# Side-chain substitutions in a nanobody directed at an ASCH domain

A site that combines an exposed helix with charged loops poses a mixed chemical problem: a binder must cover small side chains and aromatic rings while accommodating polar groups that give up water reluctantly. The target here was an ASCH domain-containing protein from Alphaproteobacteria, and the binder was a 122-residue nanobody. All structures and outcomes were computed from models of the complex and its interface, and none was measured.

Target sequence: MRMGYTGWALPEEERARLLTLVPARYERLIAHHVTREYNVPEGHPLPAATAGDVVGVVDDGEGVQALIVEIDGTTDRPDGSTNHITWSLGPGRQPVESNSVIAGYGWRPVEPVTIRLEPRFFPL

Starting nanobody: QVQLQESGGGLVQAGGSLRLSCAASGSISGPNIMGWYRQAPGKEREFVATITSKGITEYADSVKGRFTISRDNAKNTVYLQMNSLKPEDTAVYYCAVRLRLPGAVPRFRSYWGQGTQVTVSS

Co-folded model of the target and the binder:
Amino acid sequence: MRMGYTGWALPEEERARLLTLVPARYERLIAHHVTREYNVPEGHPLPAATAGDVVGVVDDGEGVQALIVEIDGTTDRPDGSTNHITWSLGPGRQPVESNSVIAGYGWRPVEPVTIRLEPRFFPL
Amino acid sequence: QVQLQESGGGLVQAGGSLRLSCAASGSISGPNIMGWYRQAPGKEREFVATITSKGITEYADSVKGRFTISRDNAKNTVYLQMNSLKPEDTAVYYCAVRLRLPGAVPRFRSYWGQGTQVTVSS
Repeated sequence: MRMGYTGWALPEEERARLLTLVPARYERLIAHHVTREYNVPEGHPLPAATAGDVVGVVDDGEGVQALIVEIDGTTDRPDGSTNHITWSLGPGRQPVESNSVIAGYGWRPVEPVTIRLEPRFFPL
Repeated sequence: QVQLQESGGGLVQAGGSLRLSCAASGSISGPNIMGWYRQAPGKEREFVATITSKGITEYADSVKGRFTISRDNAKNTVYLQMNSLKPEDTAVYYCAVRLRLPGAVPRFRSYWGQGTQVTVSS
């Protein structure tokens, strides 16, 4: 049984367009996906949505930059955490820290930008 | 303004346990994130664990299931319980506090401790 997580991949064309609107601040570019459900078996149902809106940004000023995404009318994941794309990371930072930064600081609203998203299973 | 003091490091055999503490003094108010980072010789400093002021935790994959972060908000102190220690856990462990400062324009400030050595012998 292969374990992983479900969510959405950010298509390369959308990624390139979003990068022109929100430049990466830190040297390690991520800009890869939105996680929906972590630690599920392969074959777990994929989300149905194929689009979302970037509605916010957060940057802790020390190496974690993320975009907040509204999907199906909510920024909430099923577990109560927040839909987001880890955007860029500084040295020694990891993508999982975006959860703490968002939960700890909140985020700044921005004019919404609609993006395509591709439902996907990501293996661990 | 904020001063951090780590304690609890030392030498331990593989499979053993240590508990690190970090007390923050000075003015801490509003949303904040406390955490632990580590740096082994010749390597970059890396994320270990964080905990928000509301108790939400995150861990590096390499320590999940072995390390537990907790905090005492009344004492502005963060703890790292390290179990099942391995030689690769050998590093200087740094405490960090990241604050969102009050004001209309969001400002952020980070403070770092001086570090405490953890050495795990095989």

Residues are numbered sequentially along each chain, without an antibody numbering scheme. Each variant was compared with its parent, the best design at that point. The starting nanobody had no reliably predicted binding mode.

## T50L

The T50L variant's predicted grip on the target was looser than the parent's. The substitution replaced a small hydroxyl-bearing residue in CDR2 with a larger, nonpolar one. Neither design could be placed reliably on the target, so the comparison was uncertain and contacts could not explain it. T50 was kept.

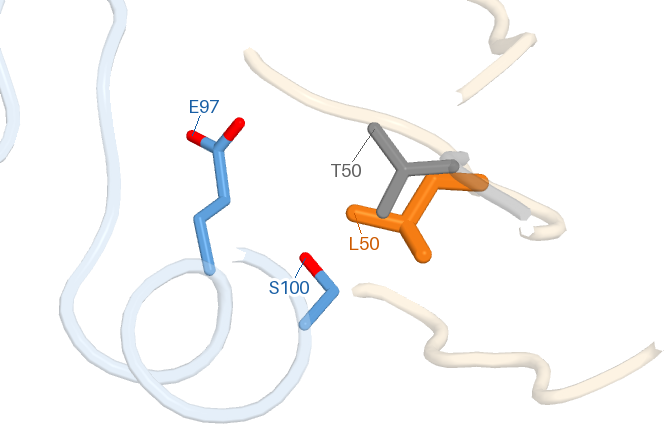
T50L is shown near target E97 and S100, with the old side chain in gray, the new one in orange and target residues in blue. These views use one predicted model apiece and draw its polar contacts as dashes; a bond that most other predictions lack is treated as absent in the text.

## R98Y in the starting nanobody

R98Y was expected to weaken binding. It exchanged a positive charge in CDR3 for a neutral aromatic ring, but both models again lacked a dependable orientation, leaving the result tentative and unexplained. The parent was unchanged.

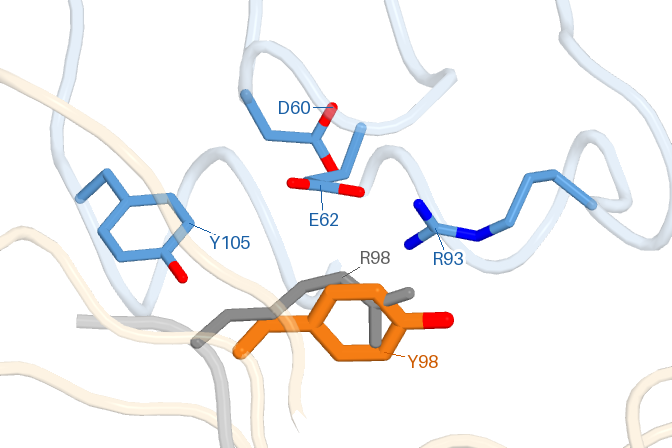
R98Y is shown with target D60, E62, R93 and Y105.

## I33Y

The binder with I33Y was a stronger predicted hit than the parent. A well-defined complex emerged, in which the new CDR1 tyrosine lay against S100, V101 and Y105 of the target helix. Its ring probably covered this surface in a way that the shorter, branched isoleucine could not. I33Y was carried forward.

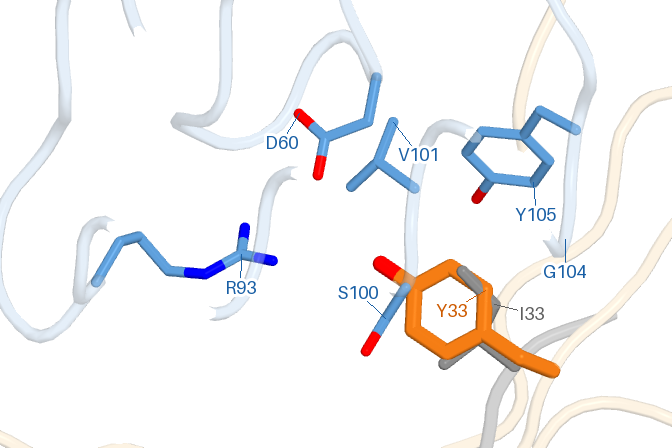
I33Y is shown with target D60, R93, S100, V101, G104 and Y105.

## R100K

For R100K, computed binding was stronger than that of the parent. In CDR3, arginine had rested on target Y105 and hydrogen-bonded to its backbone, whereas lysine kept only the packing. A hydrogen bond from binder Y37 to target E97 also disappeared. These losses did not explain the gain, although the slimmer side chain may have fitted more easily beside the ring. The parent became I33Y+R100K.

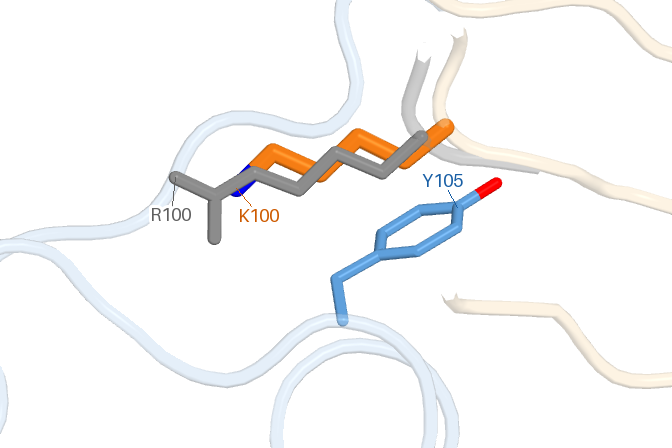
R100K is shown beside target Y105.

## R98Y in the I33Y+R100K background

The R98Y variant's modelled hold was much looser than before. Binder R98 had formed a salt bridge with target E62, despite lying near the like charge of target R93. With tyrosine, no reliable complex was obtained. The salt bridge was probably worth more than any relief from repulsion, and R98 was retained.

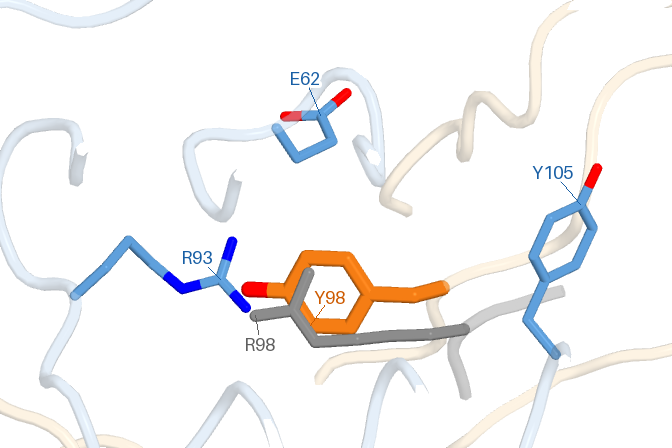
R98Y is shown with target E62, R93 and Y105.

## Y33P

Y33P was predicted to weaken binding greatly. In this parent, binder Y33 covered target S100, V101, G104 and Y105, but the proline variant had no settled position. Proline offers little reach and restricts the backbone, and either property could have disturbed the contact of CDR1 with the helix. It was rejected.

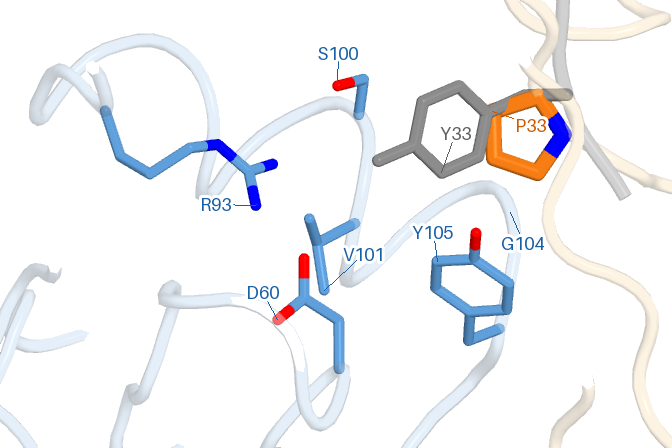
Y33P is shown with target D60, R93, S100, V101, G104 and Y105.

## Y33F

With Y33F, the binder was a far weaker hit in the predictions. Phenylalanine preserved the ring that had lain on the helix, yet the defined binding mode was lost. This implicated the tyrosine hydroxyl, although no hydrogen bond had been identified for it and the contacts left its role unexplained. Y33 was kept.

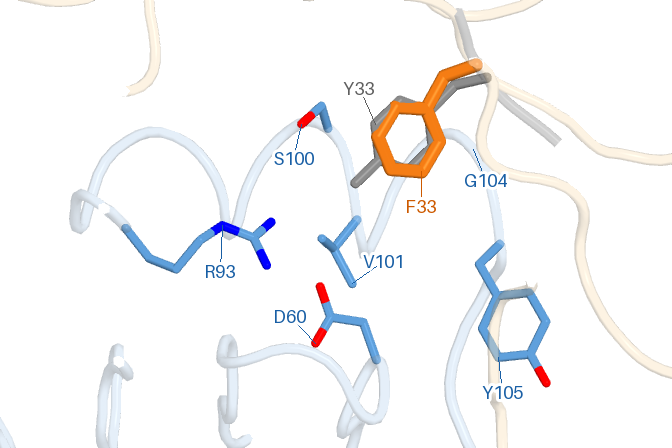
Y33F is shown with target D60, R93, S100, V101, G104 and Y105.

## Y33L

Binding computed for Y33L was much weaker than that of the parent. Tyrosine's packing on the helix gave way to an uncertain placement, as seen with the original isoleucine. Hydrophobic bulk alone therefore appeared insufficient, and leucine was not adopted.

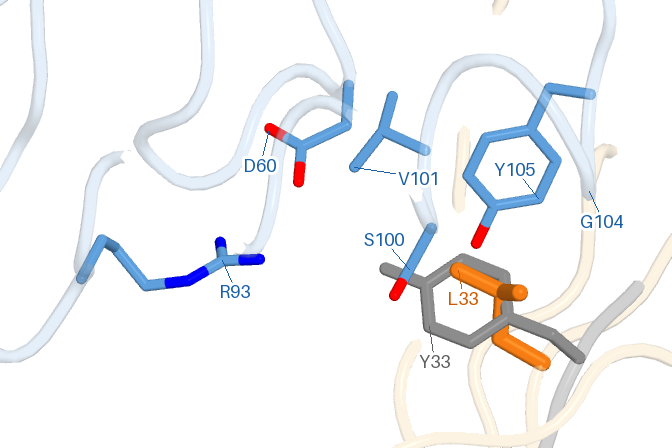
Y33L is shown with target D60, R93, S100, V101, G104 and Y105.

## Y59D

The Y59D variant's predicted grip was about as tight as before. This CDR2 tyrosine had only grazed target V96, and aspartate made no persistent contact. Elsewhere, binder F108 gained packing against target D59, without a clear net benefit. The position seemed peripheral enough to tolerate a charge, and the parent was retained.

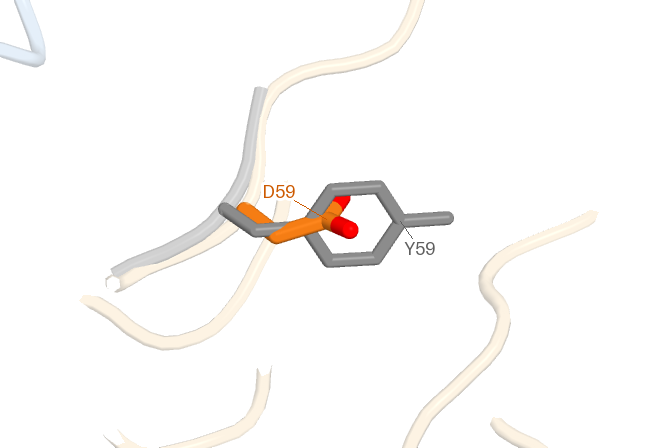
Y59D is shown with no target residue close enough to be drawn.

## F108L

F108L was expected to weaken binding severely. The CDR3 phenylalanine had packed against target D60 and Y105, whereas the leucine variant could not be positioned with confidence. A broad, flat ring may have been needed to span the loop and the end of the helix. F108 stayed.

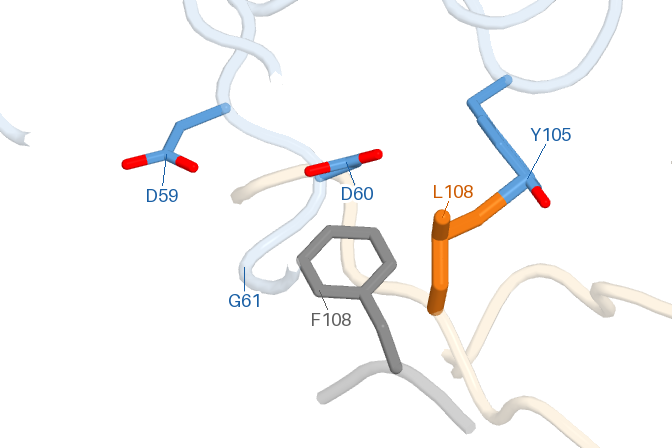
F108L is shown with target D59, D60, G61 and Y105.

## E58V

The binder carrying E58V was a far stronger predicted hit than the parent. In CDR2, glutamate had lain against target V96 and N99; valine sat against N99 and S100, and the hydrogen bond from binder Y37 to target E97 returned. A compact, neutral side chain plausibly let the helix seat better while avoiding the cost of partly burying a carboxylate. The parent became I33Y+E58V+R100K.

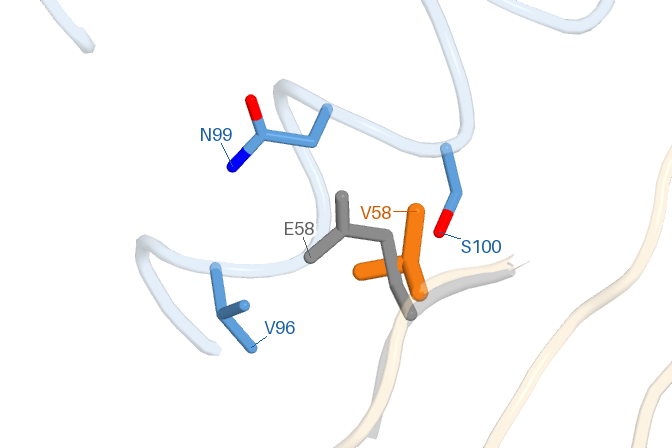
E58V is shown with target V96, N99 and S100.

## Y33T

For Y33T, modelled binding was far weaker than that of the parent. Tyrosine's packing on target S100, V101 and Y105 was replaced by an unresolved binding mode. Threonine carries its hydroxyl close to the backbone, so the series suggested that ring, reach and polar tip were needed together. Y33 was retained.

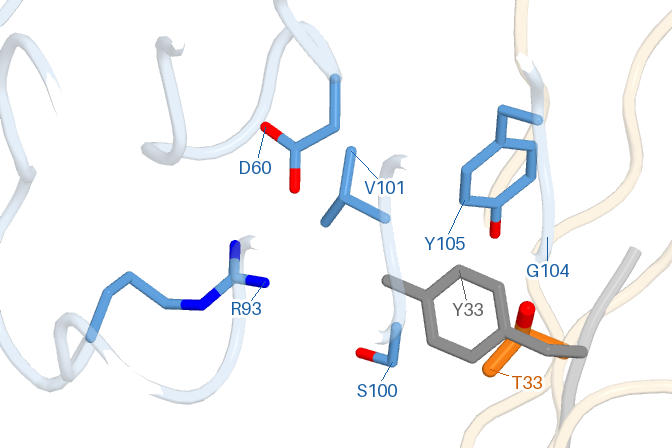
Y33T is shown with target D60, R93, S100, V101, G104 and Y105.

## T52W

The T52W variant's computed hold was much looser than the parent's. The CDR2 threonine had fitted against target A103 and G104, whose small size allows a close approach to the helix. Tryptophan yielded no dependable complex, probably because the indole was too large for that space. It was discarded.

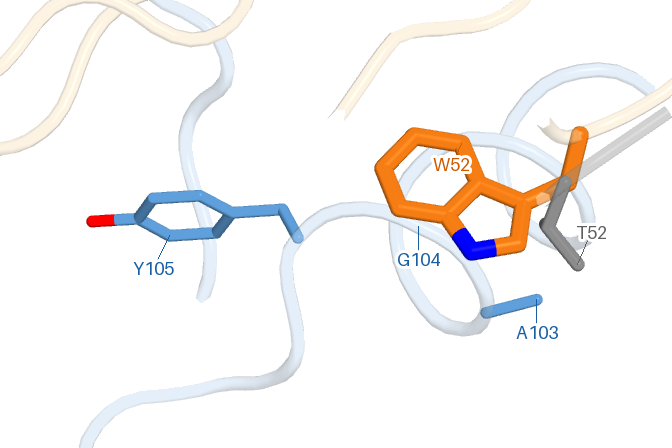
T52W is shown with target A103, G104 and Y105.

## K100Y

K100Y was predicted to weaken binding. Both side chains packed on target Y105, so the contacts did not account for the difference. Since lysine had also outperformed arginine, a narrow, flexible chain may have suited this position better than one ending in a broad, planar group. K100 was kept.

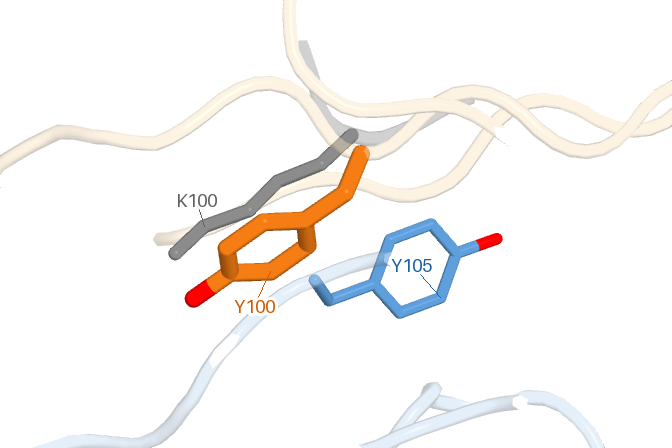
K100Y is shown beside target Y105.

## L99D

With L99D, the binder was a weaker modelled hit than the parent. The backbone hydrogen bond from this CDR3 position to target Y105 survived, but binder P31 lost its packing on the same residue. Replacing a hydrophobic side chain with a charged one may have unsettled the neighbouring CDR1 loop. The substitution was not kept.

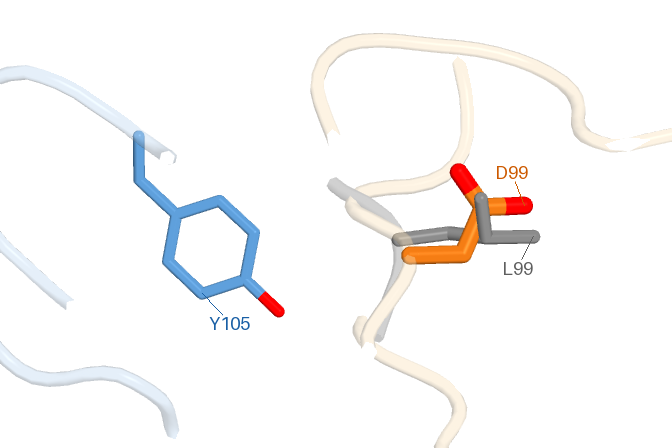
L99D is shown near target Y105.

## V58D

Predicted binding of V58D was much weaker than that of the parent. Valine had packed on target N99 and S100, while aspartate left the complex poorly defined. Together with the earlier glutamate, this suggested that an acid was unfavorable against this part of the helix, perhaps especially on a chain too short to reach water. V58 remained.

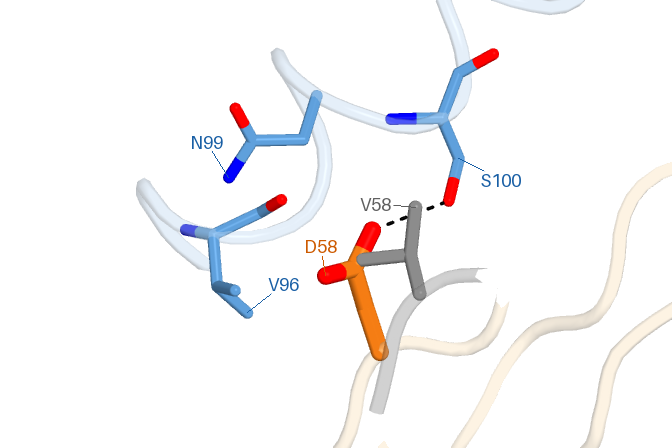
V58D is shown with target V96, N99 and S100.

## L99I

The L99I variant's expected grip was essentially unchanged. Isoleucine maintained the backbone hydrogen bond to target Y105. Read alongside L99D, this suggested that hydrophobic character mattered more here than exact branching. The parent was retained.

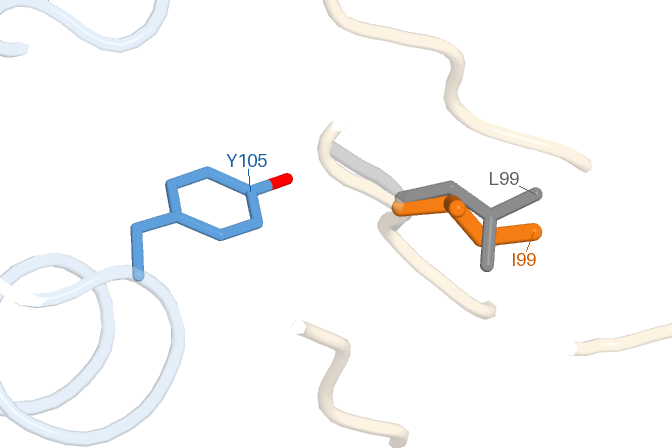
L99I is shown near target Y105.

## Final design and site preferences

The best design was I33Y+E58V+R100K. It had a confidently modelled interface and was predicted to bind far better than the starting nanobody.

Final sequence: QVQLQESGGGLVQAGGSLRLSCAASGSISGPNYMGWYRQAPGKEREFVATITSKGITVYADSVKGRFTISRDNAKNTVYLQMNSLKPEDTAVYYCAVRLKLPGAVPRFRSYWGQGTQVTVSS

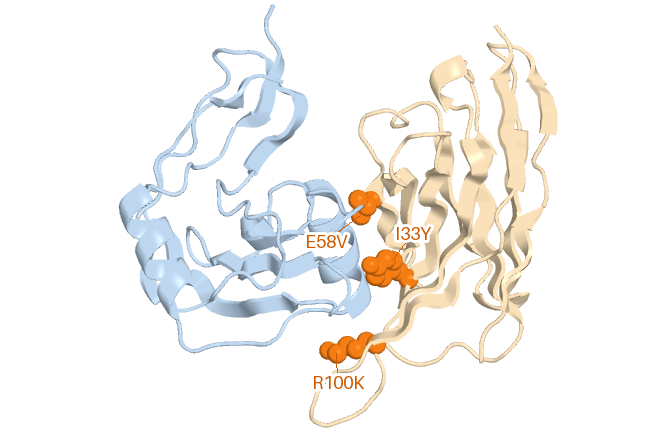
The final complex is shown with the target in pale blue, the binder in pale orange and the side chains that differ from the start as orange spheres.

The predictions favored close coverage of the target helix from V96 to Y105. On the binder, this called for tyrosine specifically at position 33, a small residue at 52 opposite target A103 and G104, and compact, neutral valine at 58. Around target Y105, they favored an aromatic ring at binder position 108, lysine at 100, and leucine or isoleucine at 99, whose backbone supplied a hydrogen bond. Binder P31, F47 and I56 added packing, although they were not varied.

Polar contacts complemented this surface, notably the salt bridge from binder R98 to target E62. Binder Y37, T50, D61 and S110 hydrogen-bonded to target E97, S100, Y38 and E62, respectively, though their individual contributions were not established. Binder position 59 tolerated aspartate. The models disfavored acids at binder positions 58 and 99, tryptophan at 52, tyrosine at 98 or 100, leucine at 108, and every tested alternative to Y33, even phenylalanine.